Q: What surface of the target does this binder cover?

A: It covers a patch of helices and loops, acidic in one part and basic in another, on a large polyvalent protein associated domain-containing protein from Bacillota. All structures and binding effects here come from computation, not measurement.

Q: The target sequence is: MKTFEKVLEIFRDYLSCDLEEEVLPCRNGYLRVTWNGDSRYCVDGLLSRTPDELFEVLLSDYSGYEVMKLTKGRREVTEEDEKQAELLCQSFRKQWEEEET

The starting minibinder, 92 residues long, is: GRYSLEGSLIVYYLKFLREAVRKRDEEAVEEFARDLIEELEEEREEIEEAYGGRLRRLAAELVRELKESWREYGGLSEEVLEEIRRRLRPYI

Predicted complex (target, then binder):
Amino acid sequence: MKTFEKVLEIFRDYLSCDLEEEVLPCRNGYLRVTWNGDSRYCVDGLLSRTPDELFEVLLSDYSGYEVMKLTKGRREVTEEDEKQAELLCQSFRKQWEEEET
Amino acid sequence: GRYSLEGSLIVYYLKFLREAVRKRDEEAVEEFARDLIEELEEEREEIEEAYGGRLRRLAAELVRELKESWREYGGLSEEVLEEIRRRLRPYI
């Protein structure tokens, strides 16, 4: 079943590792917040009104996390890095597609 | 002043190191622990002595502790990494 809770379950390991990313339930959906260190101000906030929207937001964030891991912030992103990140993202897409069944 | 670790690679390497520890990926733990140590040393050398005395001492302590943790029973753990994050929090 495609629910907000299932999205959070799929991305649980990622969310437990990316310490600057948090997802909060709100009146109208789920808010993805990105923090800058120990700042009291977030860098970004994006409300998702459906589980599909939240899934795509977190998948995009995860892709960036994996690209950063490949480059270590010390070199430019290459097409190979993006391709590798996309391959990892396909695993999450398969999990999400299986939830409909 | 306003000098801090904000925007540094330390936060990224802590994220990756935490992930590697959770997955029990020993090769990744060694890789990212080395990256974290090197980044802490680089930041320590760049921090103004008058402003960053506490931060410079903390960086030196963390490098020493990370190296020692590799030699002791249990190695790096999520608990150790969380404590490191708490100690760095005022500066990131």

Does Leu9→Phe in the binder cost any binding?

A: Yes, predicted binding falls sharply. Leu9, in helix 1, only grazes the target's Met68, Lys72, Gly73 and Arg74, and with phenylalanine the binder cannot be placed reliably. The rigid ring may not fit there.

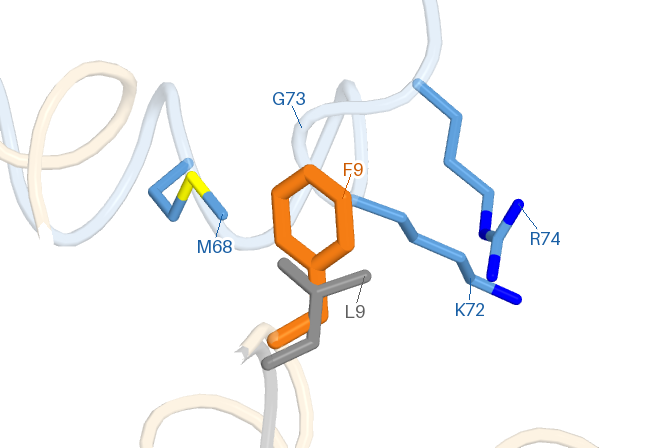
Leu9→Phe beside target Met68, Lys72, Gly73 and Arg74, with the old side chain gray, the new one orange and target residues blue. Only one of the repeated predictions is pictured each time, with dashes for its possible hydrogen bonds; the discussion ignores those that don't recur across predictions.

Q: Does the binder do better with Glu31→Asp?

A: No, it is predicted to bind about the same, so Glu31 stays. This helix 2 glutamate rests against target Lys72 and forms a salt bridge with it. The shorter aspartate gives up the packing but keeps the bridge, suggesting that charge matters more than length.

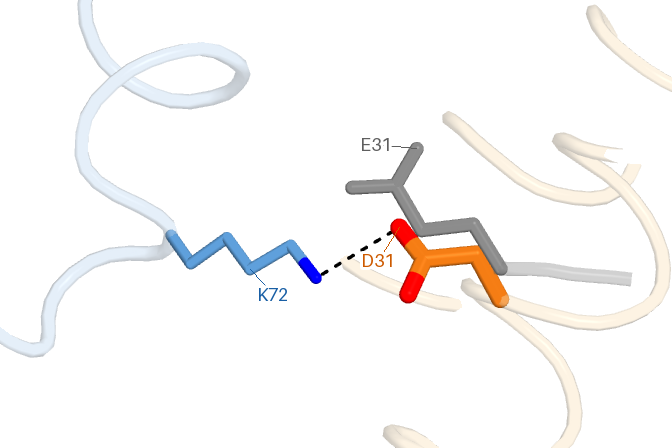
Glu31→Asp beside target Lys72.

Q: Does Phe16→Lys raise, lower or preserve binding?

A: It lowers predicted binding greatly. Phe16, in helix 1, lies against the target's Tyr65, Met68 and Lys69, whereas the mutant has no dependable binding position. A flexible, positive side chain is probably a poor replacement for a nonpolar ring, especially beside another lysine.

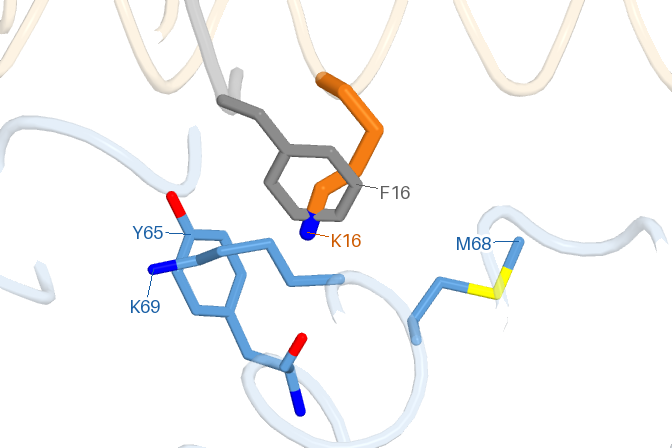
Phe16→Lys laid onto the working design's pose, with target Tyr65, Met68 and Lys69.

Q: How does the Leu9→Trp mutant compare with the working design?

A: It is expected to bind far more weakly. Leucine's light contacts give way to an uncertain arrangement, as they do with phenylalanine, which again suggests too little room for an aromatic ring.

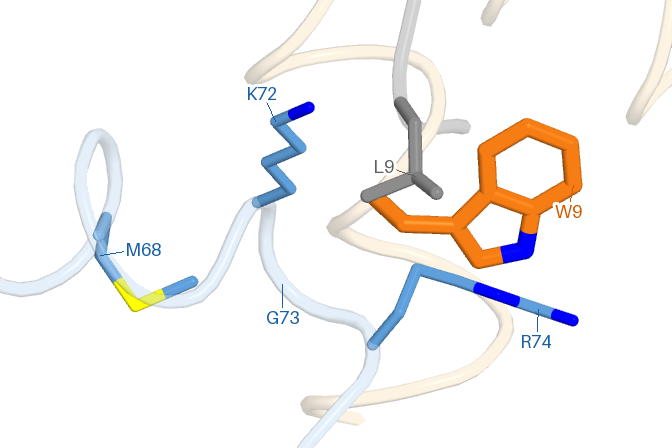
Leu9→Trp beside target Met68, Lys72, Gly73 and Arg74.

Q: How does Arg18→Leu affect the favorability of binding?

A: Computed favorability goes up, and Leu18 enters the working design. In helix 1, arginine hydrogen-bonds to the backbone of target Ser16 and leans on target Leu19, while leucine just brushes that serine. The binder shifts, and its Arg89 loses its packing and salt bridge with target Asp38. These losses do not explain the gain.

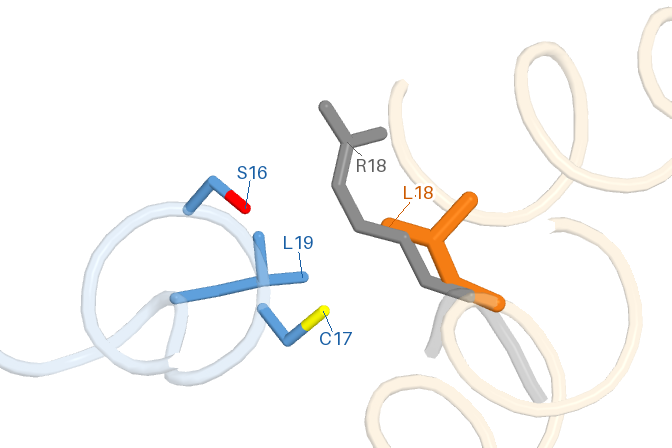
Arg18→Leu beside target Ser16, Cys17 and Leu19.

Q: What is the consequence of Phe32→Val?

A: Greatly reduced binding is predicted. Phe32 reaches from helix 2 to target Lys69, and with valine no convincing complex emerges. The small, branched side chain probably cannot cover the lysine's hydrocarbon stem, and it may also suit the helix less well.

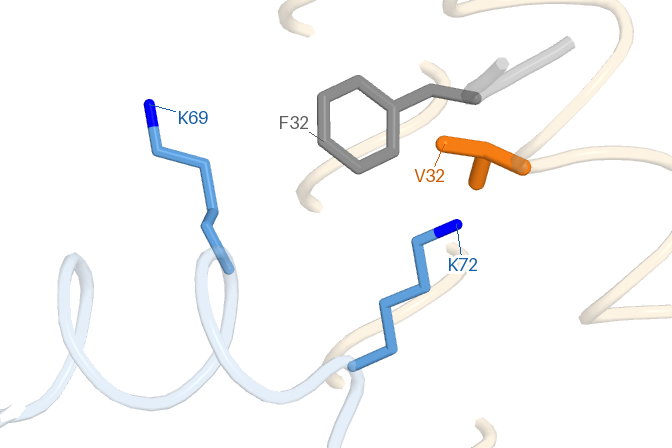
Phe32→Val beside target Lys69 and Lys72.

Q: Is there a cost to Arg85→Met?

A: No, the model shows a gain in binding, and Met85 is carried forward. Both side chains reach from helix 4 to target Leu19, but uncharged methionine is plausibly the better neighbor for a leucine. Elsewhere, the backbone of binder Gly7 gains a hydrogen bond to target Glu20, and binder Leu9 settles against target Arg74.

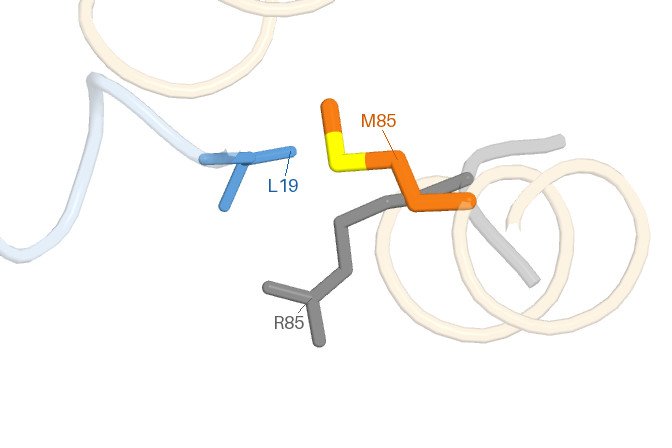
Arg85→Met beside target Leu19.

Q: Is binding better with Gly74→Arg in the binder?

A: No, the prediction is about the same, and glycine stays. Neither residue makes a lasting contact with the target from this loop, which may be why the substitution matters so little.

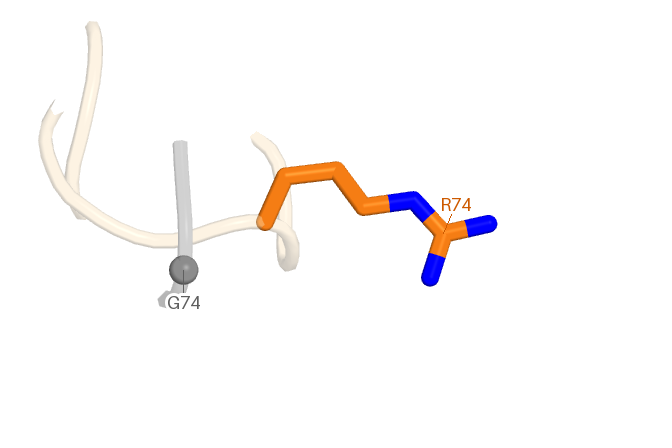
Binder Gly74→Arg, with no target residue near enough to draw.

Q: Is binding raised, lowered or preserved by Glu31→Leu?

A: It is predicted to be much lower. Leucine cannot form the salt bridge to target Lys72, and the binder's placement becomes uncertain. Since aspartate is tolerated here, the negative charge looks like the important feature.

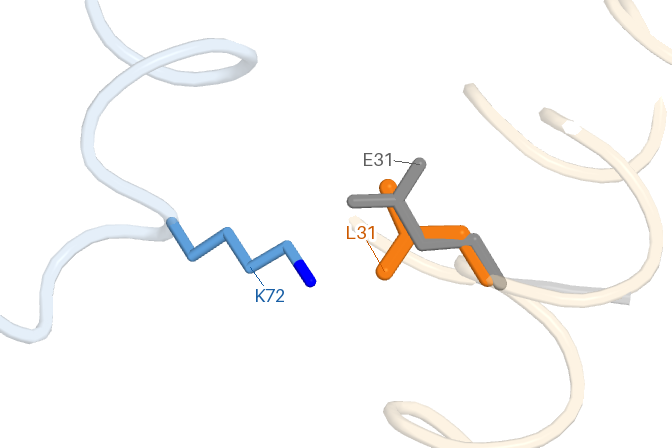
Glu31→Leu laid onto the working design's pose, with target Lys72.

Q: Describe how the Met85→Leu mutant binds relative to the working design.

A: It binds more tightly in the model, so Leu85 is kept. Leucine only skims target Leu19, where methionine makes fuller contact, but binder Leu18 now rests against target Cys17. The benefit may come from that neighboring adjustment.

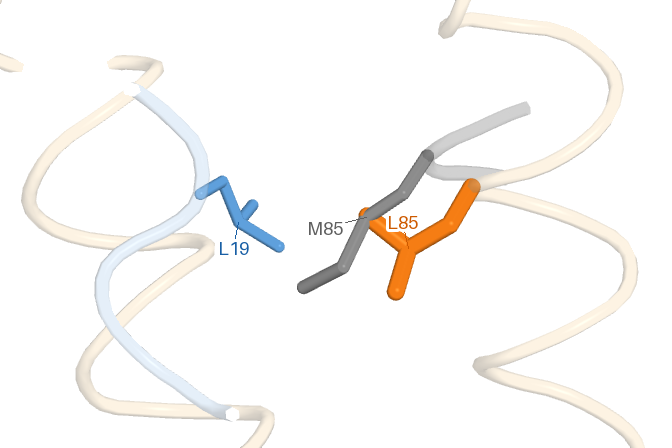
Met85→Leu beside target Leu19.

Q: What does Ser69→Val in the binder do to the favorability of binding?

A: Predicted favorability goes down. Neither residue at this helix 3 position steadily touches the target, so the effect is presumably indirect. The binder moves, gaining packing from Tyr13 and a salt bridge from Asp35, both to target Arg74. However, its Gly7 and Val11 lose their contacts with target Glu20, and its Leu9 no longer rests on target Arg74.

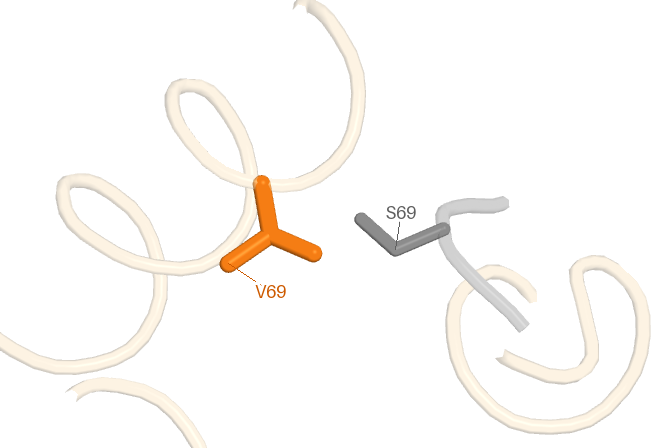
Binder Ser69→Val, with the old binder laid onto the new pose and no target residue near enough to draw.

Q: Summarize the effect of Tyr13→Asp.

A: Computed binding is greatly reduced. Tyr13, in helix 1, lies along target Lys72 and hydrogen-bonds to that residue's backbone and to target Arg74. Aspartate sustains none of this, probably because it is too short, although its charge suits the basic patch. Binder Asp35 also loses its packing with target Lys72, and binder Glu42 its salt bridge to target Arg74.

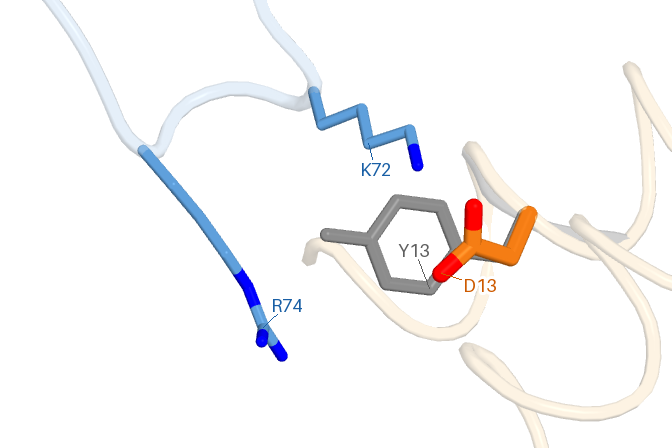
Tyr13→Asp beside target Lys72 and Arg74.

Q: Does Phe16→His cost anything?

A: Yes, a large loss of binding is predicted. Phenylalanine's fit against target Tyr65, Met68 and Lys69 gives way to an unreliable complex. Histidine is aromatic but smaller and more polar, so together with the lysine mutant it points to a need for a large nonpolar surface.

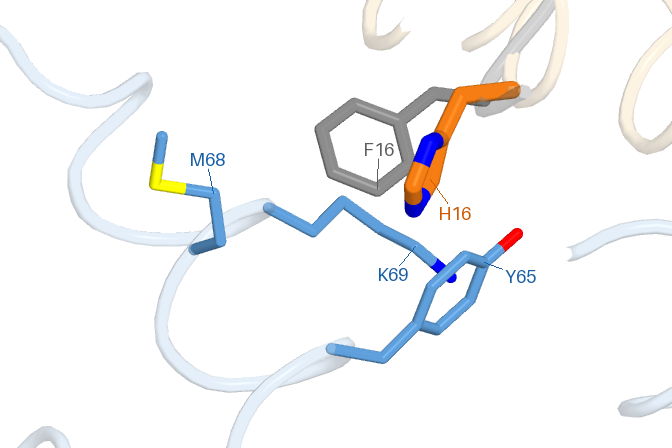
Phe16→His laid onto the working design's pose, with target Tyr65, Met68 and Lys69.

Q: Does the binder bind better with Glu19→Tyr?

A: No, far worse by prediction. Glu19, in helix 1, touches target Cys17, hydrogen-bonds to target Tyr65 and forms a salt bridge with target Lys69, though it also sits near the like-charged target Glu66. With tyrosine there is no clear binding position. The lost bridge and added bulk probably outweigh any relief from repulsion.

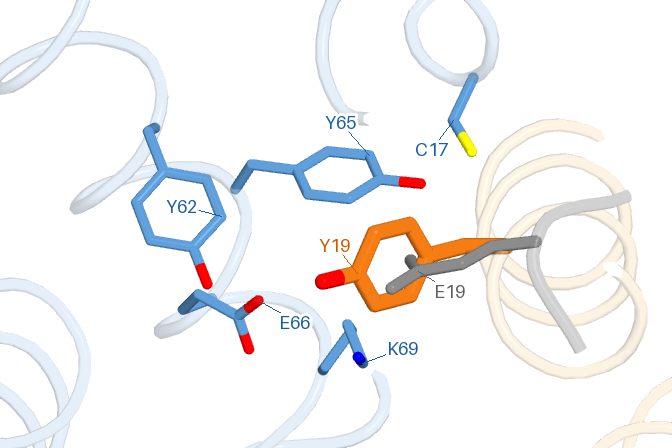
Glu19→Tyr beside target Cys17, Tyr62, Tyr65, Glu66 and Lys69.

Q: Does Arg89→Leu raise binding, lower it or leave it alone?

A: It lowers modelled binding. In the working design, Arg89 of helix 4 only brushes target Leu19, and leucine has no persistent contact. The binder shifts, bringing its Tyr13 against target Arg74 and its Leu58 against target Leu19. Its Gly7, Leu9 and Val11 lose the same contacts as in the Ser69→Val mutant, suggesting that those outweigh the new ones.

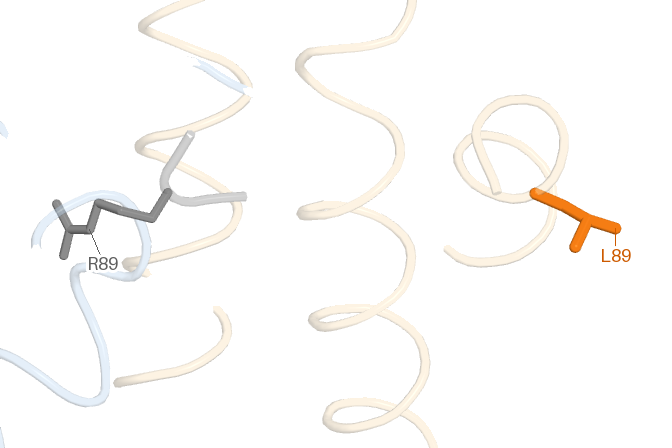
Arg89→Leu, with the old binder laid onto the new pose and no target residue near enough to draw.

Q: How does Tyr12→Phe compare with the working design?

A: It is predicted to bind far more weakly. Both rings sit against target Met68 from helix 1, so the contacts leave the drop unexplained. The hydroxyl, their only difference, appears to matter.

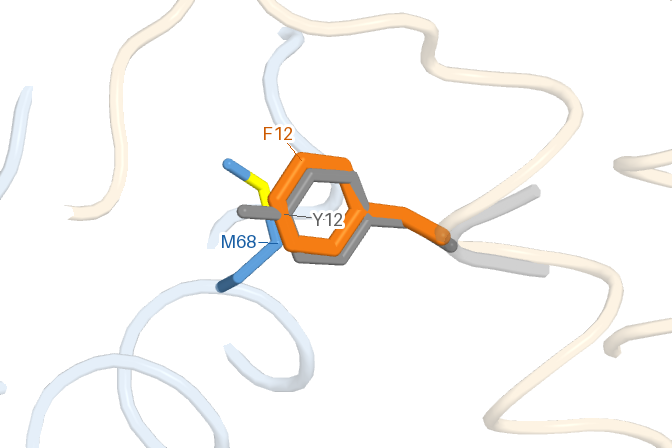
Tyr12→Phe beside target Met68.

Q: How is the favorability of binding affected by Ile92→Thr?

A: It goes down steeply in the prediction. Either residue, at the binder's C-terminus, makes a backbone-to-backbone hydrogen bond with target Gly37. With threonine, though, packing is lost between binder Lys15 and target Leu19, and between binder Leu18 and target Cys17. The larger, nonpolar isoleucine may help hold helix 1 in place.

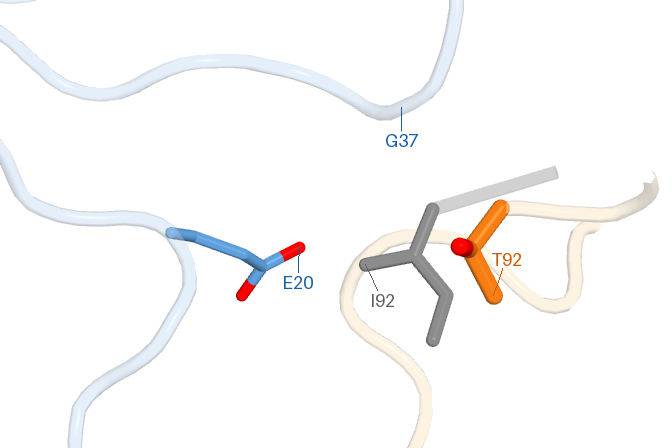
Ile92→Thr beside target Glu20 and Gly37.

Q: Which design is best overall?

A: The one carrying Arg18→Leu and Arg85→Leu, the latter reached through methionine. It is predicted to bind far better than the start, and its interface is modelled with confidence.

Its sequence is: GRYSLEGSLIVYYLKFLLEAVRKRDEEAVEEFARDLIEELEEEREEIEEAYGGRLRRLAAELVRELKESWREYGGLSEEVLEEILRRLRPYI

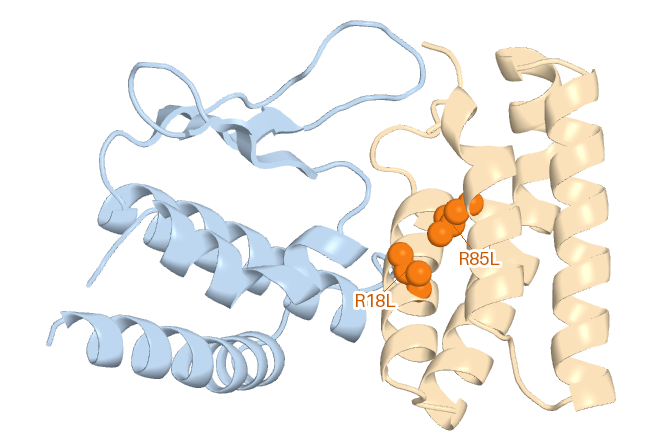
The whole final complex, with the target pale blue, the binder pale orange and the side chains that differ from the start as orange spheres.

Q: What does this target want from a binder?

A: The predictions favor an aromatic center, with binder Tyr12, Tyr13, Phe16 and Phe32 covering the target's Tyr65, Met68, Lys69 and Lys72. Complementary charges surround it. Binder Lys15 meets target Asp18 and Glu20, and binder Glu19 meets target Lys69. Binder Asp35 and either acid at position 31 pair with target Lys72, while binder Glu39 and Glu42 pair with target Arg74. Of these charged positions, only 19 and 31 are tested by substitution.

Near target Cys17 and Leu19, the predictions favor leucine over arginine at binder positions 18 and 85, though not at 89. Within the binder, they argue against aromatic rings at 9, lysine or histidine at 16, removing the charge at 19 or 31, shrinking 13 or 32, and dropping the hydroxyl at 12. They also favor keeping binder Ser69 and Ile92, whose side chains seem to support the interface indirectly.